# Side-chain replacements in an antibody Fv modelled against a Gp4-like primase/helicase protein

Target, the DNA primase/helicase Gp4 N-terminal bacteriophage T7-like domain-containing protein of Escherichia coli: MHTKTNTTHARSYILAVVKAAEGQWPLILPRLVIDVPPVGQGGPCPACGGDDRFTFDDKEGRGTFICRKCPDETDAYYQAGDGLELVRRVASVRFGSPVSTYQAARLVGNVLGIVEATPTQGAI

Starting Fv: VH: EVQLVESGGGLVQPGGSLRLSCAASGFTISEHEMNWVRQAPGKGLEWVSYISQNRRKIYYADSVKGRFTISRDNAKNSLYLQMNSLRAEDTAVYYCARDVFDEYTNQPFGHWGQGTLVTVSS VL: DIQLTQSPSSLSASVGDRVTITCQASQDIGFFLNWYQQKPGKAPKLLIYDENLRHTGVPSRFSGSGSGTDFTFTISSLQPEDIATYYCQQHYSYSHRTFGGGTKVEIK

The two are predicted to dock like this:
């Protein structure tokens, strides 16, 4: 089983989606039913639901966020990332299991209308 | 080399109990989501149960809820299915299955064992 | 619960034929649908995940398409070794991971 061919294709698609999403996160997030407080204000975390621990600052249009007490699989409390990571975390909670970065990129890409080329397959 | 080997199947009377085991090799079971899936003779596949990597999420099909319990023993690198109050409709081949997950890949039931037969009959 | 309705329940085709199997979900599941192949007497194996992604080592004659509620699995040129039962499966809801009823594919 070889996953490396798929990782090259997946990485390229992820990069394309992230680039296309720049400056559009306030439009993308509501379409994925992800509610964030106004930029720079604290509020409830859309992933863990905790009050006043989440800030969406959208630095340089990248959809950046911080959640100070958001538990994860490793019990880390401090979580931060860009808009794609926010989508990944919210989707993981919604589905009840881990969501890959590539799957999150497909969710965002569907909102943006970015059609992916035919997937490659790995060798034996 | 990832391998999953189920055992513990056999013939049991209705109302009885049976414990299935799934021995994992080639990977550390506590780092993965694990499942039980069954197939009645001549019938399709039916998902039975799921346990998450950190054990915080455990799910059961409605048909087995309250009667079956999924668990794992990290020291023995093994997954278990305790089956109580067995019924004729529980007769099936039971498969252990591992999800495959990383940053780029999410493949539910990416690896399967060969199954163990449970027959519930008077 | 999300129900998956697979069609047809069985089919018979000649070597080289294009085979199409459909799977309809009772609600929108995005792209979270997989396809498995099970040969007689064997454990199932994953062919297609997340609607259209081929698992490692799967021949290019196998493909998936669709989204939302309507999905299609295609074998572009049926081969003798493709005799099997094919199942769709959704993982949009991990609390109730359901399979379709299966499609048995035979050679004429």
């Amino acid at each position: 089983m070889h996953t490396k061919t798929n990782t090259t294709h997946a990485r390229s698609y992820i990069l394309a989606v992230v680039k296309a999403a720049e400056g559009q996160w306030p439009l993308i997030l509501p379409r994925l039913v992800i509610d964030v407080p106004p930029v720079g204000q604290g509020g409830p975390c859309p992933a863990c639901g905790g009050d006043d621990r989440f800030t969406f600052d959208d630095k340089e249009g990248r959809g950046t966020f911080i959640c100070r007490k958001c538990p994860d699989e490793t019990d880390a409390y401090y979580q931060a990332g860009d808009g794609l990571e926010l989508v990944r975390r919210v989707a993981s909670v919604r589905f009840g299991s881990p969501v890959s970065t590539y799957q999150a990129a497909r969710l965002v890409g569907n909102v943006l209308g970015i059609v992916e080329a035919t997937p490659t397959q790995g060798a034996i | 080399e990832v391998q999953l080997v189920e055992s513990g199947g056999g013939l049991v009377q209705p109302g009885g109990s049976l414990r299935l085991s799934c021995a994992a090799s080639g990977f550390t079971i506590s780092e993965h989501e694990m499942n039980w899936v069954r197939q009645a003779p001549g019938k399709g596949l039916e998902w039975v149960s799921y346990i998450s990597q950190n054990r915080r999420k455990i799910y059961y099909a409605d048909s087995v809820k309250g009667r079956f319990t999924i668990s794992r023993d990290n020291a023995k690198n093994s997954l278990y299915l305790q089956m109580n109050s067995l019924r004729a409709e529980d007769t099936a081949v039971y498969y252990c299955a591992r999800d495959v997950f990383d940053e780029y890949t999410n493949q539910p039931f990416g690896h399967w064992g060969q199954g163990t037969l449970v027959t519930v009959s008077s | 619960d999300i129900q998956l309705t697979q069609s047809p329940s069985s089919l018979s085709a000649s070597v080289g034929d294009r085979v199409t199997i459909t799977c309809q979900a009772s609600q929108d599941i995005g792209f979270f649908l997989n396809w498995y192949q099970q040969k007689p007497g064997k454990a199932p194996k994953l062919l297609i995940y997340d609607e259209n992604l081929r698992h490692t080592g799967v021949p290019s004659r196998f493909s998936g398409s669709g989204s939302g509620t309507d999905f299609t699995f295609t074998i572009s040129s049926l081969q003798p070794e493709d005799i099997a039962t094919y199942y769709c499966q959704q993982h949009y809801s991990y609390s109730h991971r359901t399979f379709g009823g299966g499609t048995k594919v035979e050679i004429k």

The site combined a loop, Gly96 to Ser100, with helical positions including Asn6 to Ile14, Phe95 and Thr101 to Leu107. Initially, CDR-H3 lay along Pro98 to Gln103 and reached Arg11, while the light chain met Phe95, Arg106 and residues near both target termini.

The prefixes H: and L: denote the heavy and light chains, each numbered sequentially, and unprefixed residues belong to the target. All structures and changes in binding were computed, and none was checked by experiment. Each trial was built on and compared with the template, the best design up to that point.

## Trial 1

H:Q107F + L:T56Y was predicted to be severely damaging and was discarded. In the template, H:Gln107 had no persistent target contact and L:Thr56 rested against His2. The variant could not be placed reliably on the target, so the effects of the two added aromatic rings remained unexplained.

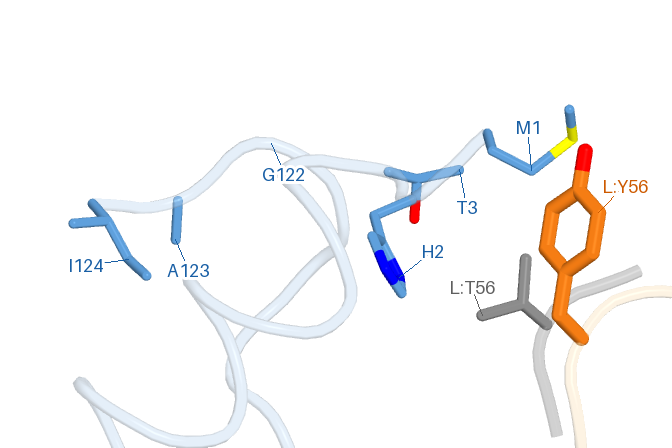
L:T56Y near Met1, His2 and Thr3, with the old side chain gray, the new one orange and target residues blue, as in all close-ups. The close-ups each come from a single predicted structure, whose polar contacts are dashed; the description keeps to bonds found in a majority of the models.

## Trial 2

H:N54Y + L:N52F outperformed the starting design in silico and became the template. L:Asn52 had hydrogen-bonded to Arg106, whereas the phenylalanine lay against Arg106, Glu116, Thr118 and Pro119. H:Asn54 had grazed Glu73, and the tyrosine brushed Thr74 and Asp75. H:Tyr59 also gained contact with Gly96. An aromatic face suits both arginine and proline, which makes L:Phe52 a plausible contributor, although neither replacement was tried alone.

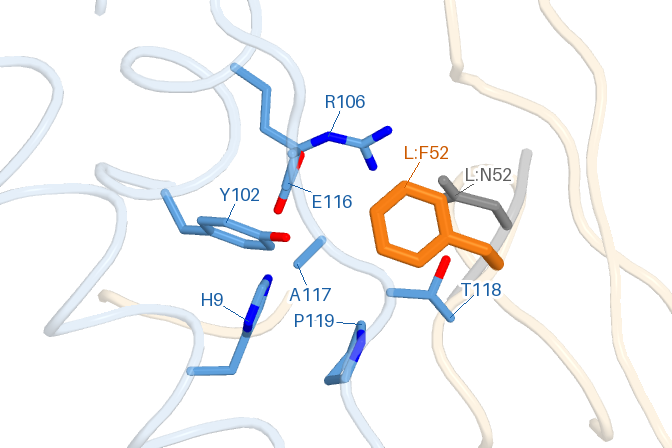
L:N52F with Arg106, Glu116, Thr118 and Pro119.

## Trial 3

H:E33D + H:T105L was expected to hurt binding and was not kept. The shorter H:Asp33 retained little of the glutamate's contact with Pro98. H:Thr105 had only skimmed Ser100, while the leucine pressed against Asn6, Ala10 and Tyr102, and L:Asp50 gained packing with Gln103. These additions brought no net benefit, perhaps because leucine crowded the space or because Pro98 was less well covered.

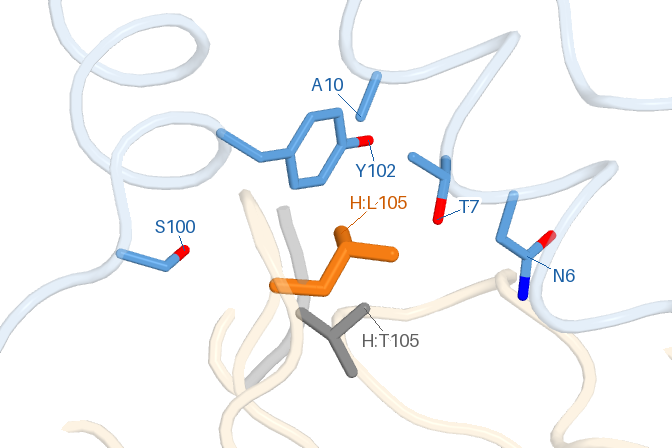
H:T105L among Asn6, Ala10, Ser100 and Tyr102.

## Trial 4

L:Y94G was predicted to boost binding and was carried forward. The template's tyrosine had leaned on Phe95, whereas the glycine formed a backbone-to-backbone hydrogen bond with that residue. Glycine has no side chain and can adopt unusual backbone angles, which probably let CDR-L3 approach closely enough to bond.

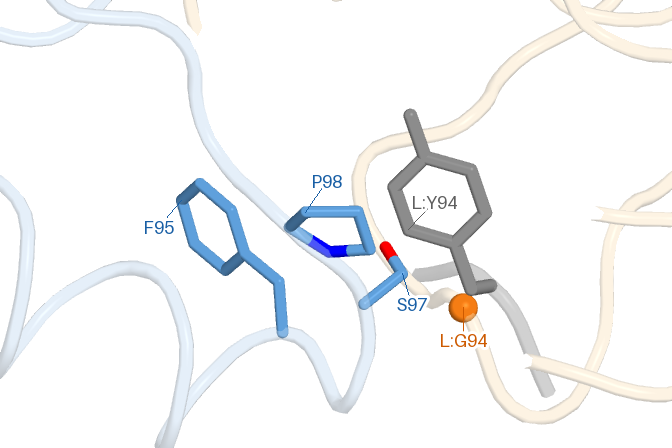
L:Y94G beside Phe95, Ser97 and Pro98.

## Trial 5

H:Y50S + H:R56L was predicted to be tolerated, and the template stayed unchanged. H:Tyr50 had contacted Ser97 and H:Arg56 had contacted Thr74, but neither new residue engaged the target consistently. Both original contacts therefore appeared dispensable.

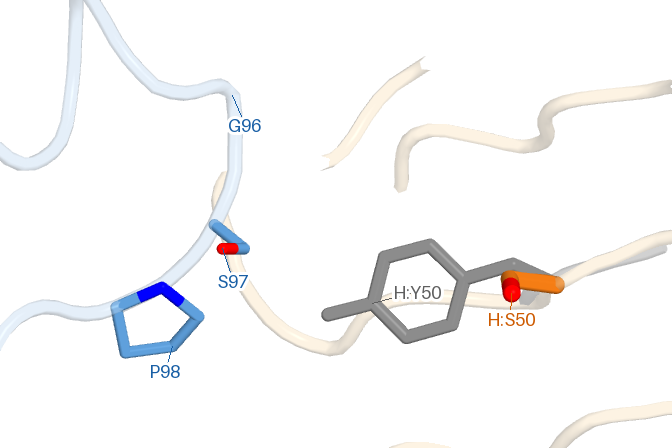
H:Y50S near Gly96, Ser97 and Pro98.

## Trial 6

H:R55I + L:F31Q + L:F52E + L:R54H greatly underperformed the template in silico and was dropped. No dependable binding geometry emerged. In the template, H:Arg55 had loosely approached residues including Asp72 and Val93, and L:Arg54 had bonded through its backbone to Asn6. L:Phe31 had covered Gln103, Arg106 and Leu107, with L:Phe52 also against Arg106. Exchanging both rings for polar groups may have undone this packing, but the four effects could not be separated.

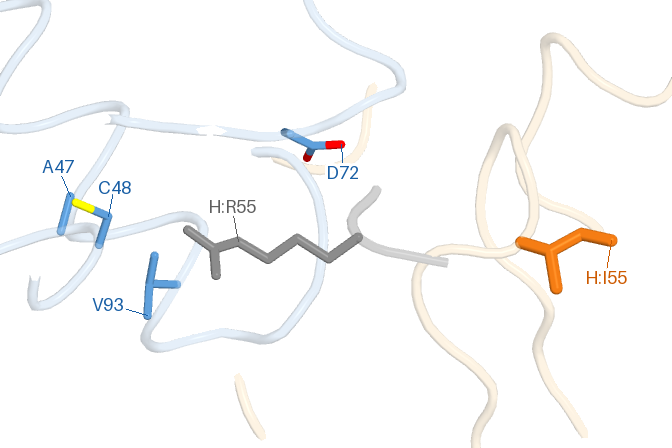
H:R55I near Ala47, Cys48, Asp72 and Val93, with the variant superimposed on the template's pose.

## Trial 7

H:N106A + L:R54L left predicted binding essentially unchanged and was not adopted. H:Asn106 had hydrogen-bonded to Gln103 and the Pro98 backbone, while alanine kept only slight contact with Gln103. L:Leu54 preserved the arginine's main-chain bond to Asn6. The asparagine's bonds seemed to add little, possibly because they merely replaced bonds to water, although compensation by the leucine was not excluded.

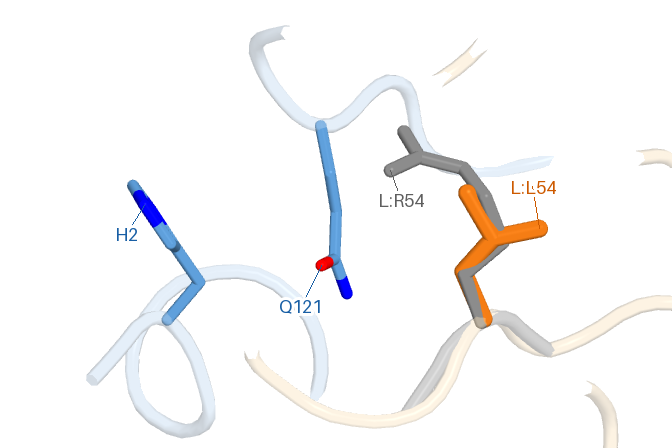
L:R54L near His2 and Gln121.

## Trial 8

H:R55S + L:R54L was expected neither to help nor to hurt, so the template was retained. H:Ser55 gave up the arginine's marginal contacts, and H:Tyr50 left Ser97. L:Leu54 again kept the backbone bond to Asn6 and here also met His2. Neither arginine side chain appeared essential.

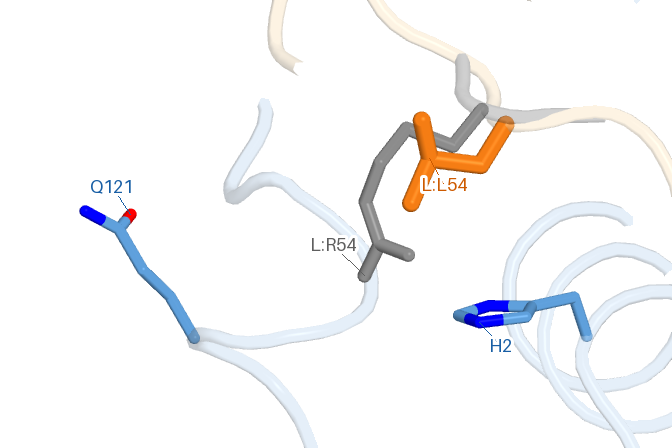
L:R54L with His2 and Gln121.

## Trial 9

H:Q53K performed on a par with the template in silico and was set aside. The glutamine had just reached Thr74, the lysine found no lasting partner, and the contact of H:Tyr50 with Ser97 lapsed. Although Asp75 lay nearby, the added positive charge formed no salt bridge.

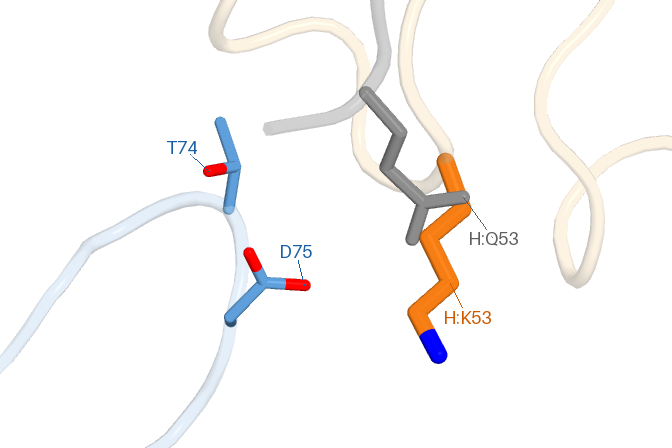
H:Q53K near Thr74 and Asp75.

## Trial 10

H:E33D + H:Y54S + H:F101M + L:R54L was predicted to be neutral and was not carried forward. H:Tyr54, which in this template lay against Ser92, Ser97 and Pro98, gave way to a serine that hydrogen-bonded to Glu73, as did H:Ser52. H:Met101 reproduced the phenylalanine's packing along Pro98, Val99 and Ser100, suggesting that a flexible hydrophobic chain could serve there.

H:Asp33 again had little hold on Pro98, and H:Tyr50 lost Ser97. L:Leu54 kept its bond to Asn6, which L:Leu53 now also touched. The new polar bonds may have offset the lost packing.

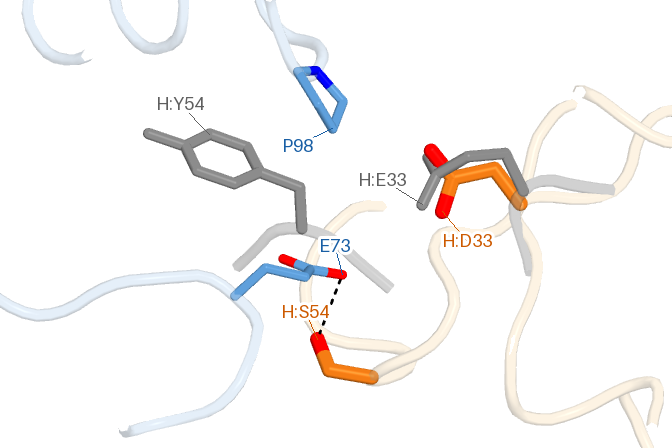
H:Y54S and H:E33D with Glu73 and Pro98, the template being overlaid on the variant's pose.

## Trial 11

H:Q53K + H:Y54S + H:F101K + L:F52D was predicted to diminish binding sharply and was rejected. H:Lys101 lost the phenylalanine's contacts from Pro98 to Ser100, and L:Asp52 traded broad aromatic packing for a salt bridge with Arg106. H:Lys53 grazed Glu73, to which H:Ser54 and H:Ser52 again bonded. The Fv shifted, breaking the bonds from L:Tyr49 and L:Arg54 to Asn6 and separating H:Tyr50 from Ser97.

Because H:Q53K and H:Y54S had each appeared in a tolerated variant, the likelier cause was placing charges where the two phenylalanines had packed.

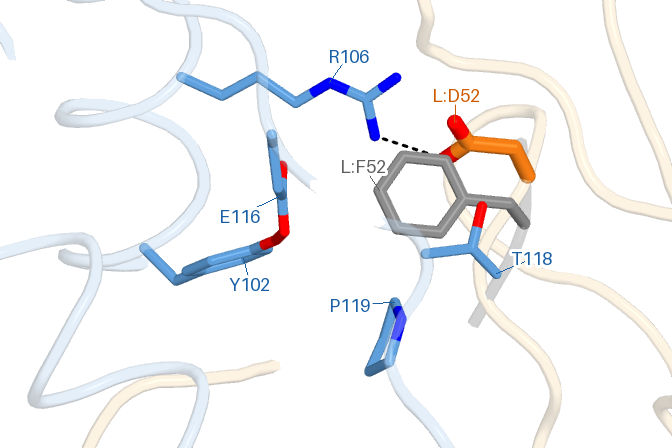
L:F52D with Arg106, Glu116, Thr118 and Pro119.

## Trial 12

L:G30L + L:E51A + L:R54L + L:S93D was predicted to be advantageous and became the template. L:Leu30 lightly touched Leu107, where glycine had made no stable contact. L:Ala51 gave up the glutamate's salt bridge with Arg106, L:Leu54 maintained the backbone bond to Asn6, and L:Asp93 skimmed Phe95 as the serine had. H:Tyr50 lost its Ser97 contact. These changes did not clearly explain the gain, but they indicated that the salt bridge was not required.

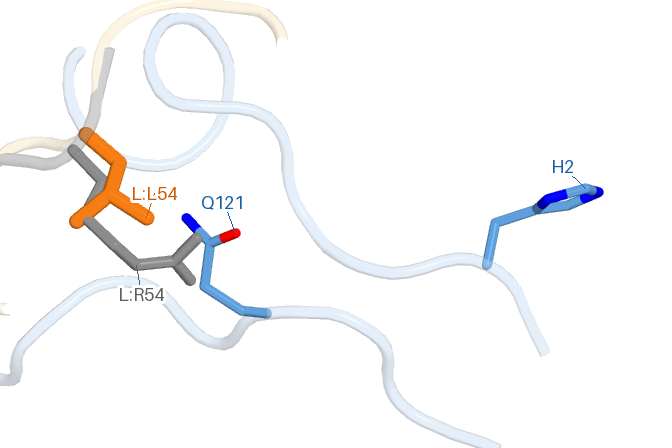
L:R54L shown beside His2 and Gln121.

## Trial 13

H:Y54H + L:F31R was expected to hurt binding severely and was discarded. The variant yielded no trustworthy model of the complex. In the current template, H:Tyr54 lay among Thr74, Asp75, Ser92, Ser97 and Pro98 and hydrogen-bonded to the backbone of Ser92 and Val93, a reach that histidine might not match. Arginine in place of L:Phe31 would also have put a positive charge beside Arg106 and the nonpolar Leu107. Either change could have been responsible.

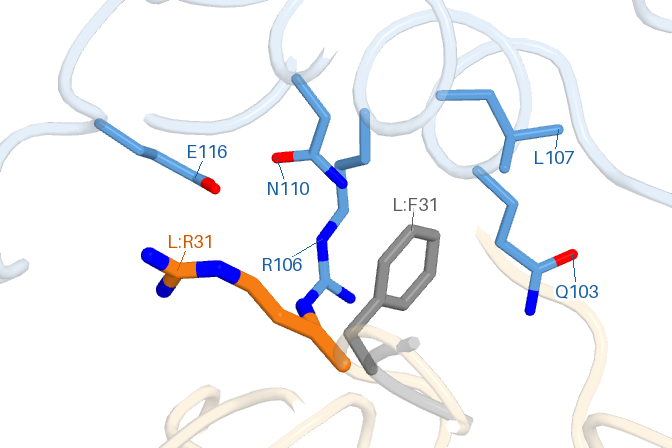
L:F31R near Gln103, Arg106, Leu107 and Asn110.

## Trial 14

H:Y104L + L:Y49F underperformed in silico, leaving the template in place. H:Tyr104 had spanned Thr7, Ala10, Arg11 and Ile14 and hydrogen-bonded to Arg11, whereas leucine reached only Thr7. L:Phe49, lacking a hydroxyl, lost the tyrosine's bond to Asn6. H:Glu103 also lost its packing with Thr101 and its backbone bond to Tyr102. Both replacements loosened contact with the N-terminal helix, which probably accounted for the decline.

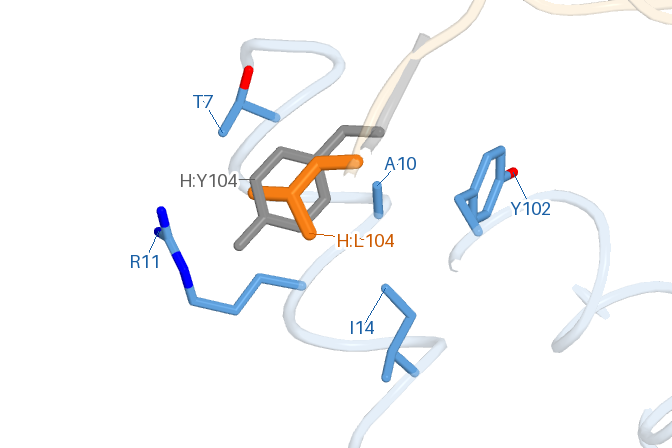
H:Y104L with Thr7, Ala10, Arg11 and Ile14.

## Trial 15

L:L54M was predicted to be tolerated without benefit and was not retained. Methionine kept the leucine's backbone bond to Asn6 and added contact with His2, while L:Thr56 gained a hydrogen bond to Thr3. Contacts so near the target's N-terminus may have been too mobile to matter.

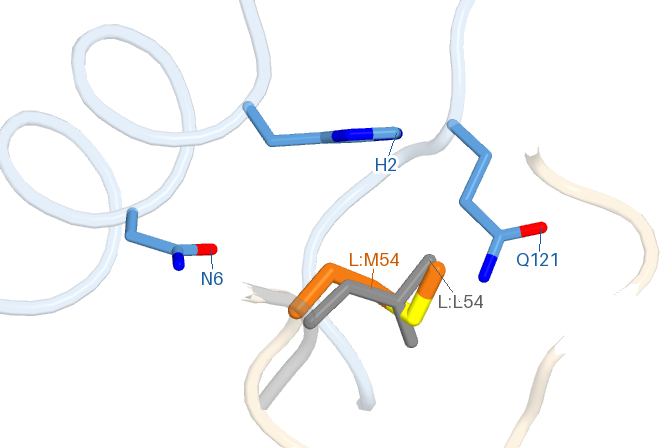
L:L54M with His2, Asn6 and Gln121.

## Trial 16

H:F101Y + H:D102N + L:Y92L + L:G94S was predicted to be highly damaging and was dropped. Its position on the target was too uncertain to assign contacts. Previously, H:Phe101 had covered Pro98 to Ser100, H:Asp102 had brushed Ser100, L:Tyr92 had rested on Phe95, and L:Gly94 had bonded to the Phe95 backbone. Disturbing both CDR-L3 contacts with Phe95 was one possible cause, and adding a hydroxyl against Pro98 to Ser100 was another.

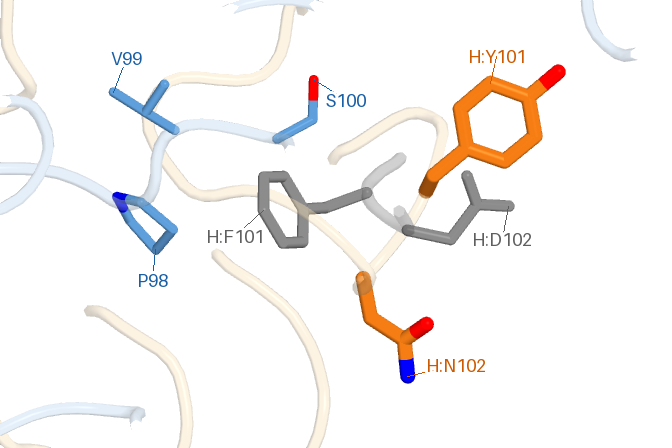
H:F101Y and H:D102N near Pro98, Val99 and Ser100, with the variant superimposed on the template's pose.

## Trial 17

H:E33R + H:Y54W + H:F101N + L:S95W was predicted to diminish binding greatly and was not kept. H:Arg33 preserved contact with Pro98, but H:Trp54 exchanged the tyrosine's packing and hydrogen bonds for a glancing approach to Glu73. H:Asn101 retained only a trace of the phenylalanine's contact, at Pro98. L:Trp95 settled against Gly96, whereas the serine had grazed Phe95.

H:Tyr59 lost Gly96 and H:Glu103 lost packing with Thr101. New contacts from H:Tyr104 to Ser100 and from H:Asn106 to Pro98 and Gln103 apparently could not make up for the poorer coverage of the loop.

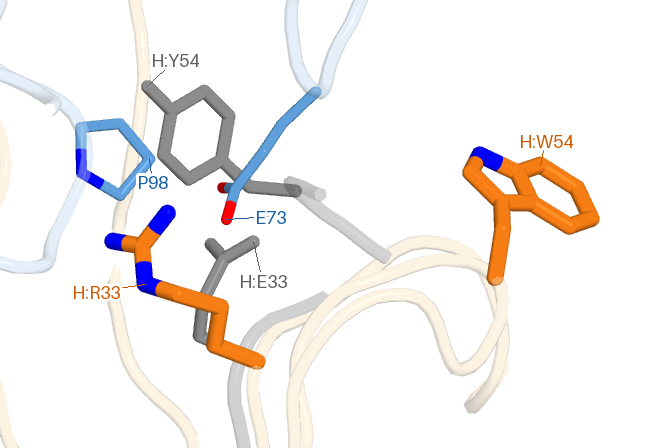
H:Y54W and H:E33R with Glu73 and Pro98, the template being overlaid on the variant's pose.

## Final design and preferences of the target

The best design was the template from trial 12, carrying H:N54Y + L:G30L + L:E51A + L:N52F + L:R54L + L:S93D + L:Y94G. It far outperformed the starting Fv in silico, and its interface was modelled with confidence.

Final Fv: VH: EVQLVESGGGLVQPGGSLRLSCAASGFTISEHEMNWVRQAPGKGLEWVSYISQYRRKIYYADSVKGRFTISRDNAKNSLYLQMNSLRAEDTAVYYCARDVFDEYTNQPFGHWGQGTLVTVSS VL: DIQLTQSPSSLSASVGDRVTITCQASQDILFFLNWYQQKPGKAPKLLIYDAFLLHTGVPSRFSGSGSGTDFTFTISSLQPEDIATYYCQQHYDGSHRTFGGGTKVEIK

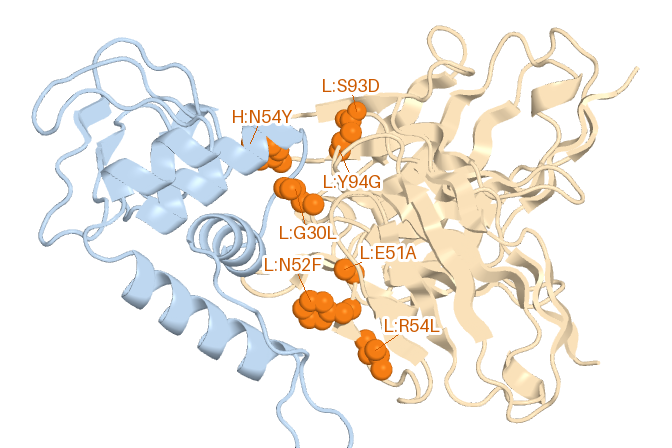
The final complex, with the target pale blue, the Fv pale orange and side chains differing from the start as orange spheres.

Although most positions were changed only in combination, the predictions favored a consistent pattern. Pro98 to Ser100 suited a hydrophobic side chain at H:101, either phenylalanine or methionine. Tyrosine at H:54 covered the neighboring surface and bonded to the backbone, with serine tolerated in one combination. Arg106 and its surroundings suited aromatic rings at L:31 and L:52 more than acidic partners. The N-terminal helix was best served by H:Tyr104 and L:Tyr49, which offered hydrogen bonds along with their rings. At Phe95, the models favored glycine at L:94 for a backbone bond, alongside L:Phe32 and L:Tyr92.

The predictions argued against charged or small polar residues at H:101, L:31 and L:52, and against altering several aromatic contacts at once. H:50, H:53, H:55, H:56, H:106 and L:54 appeared more permissive, and extra contacts with the target's first few residues brought no expected gain.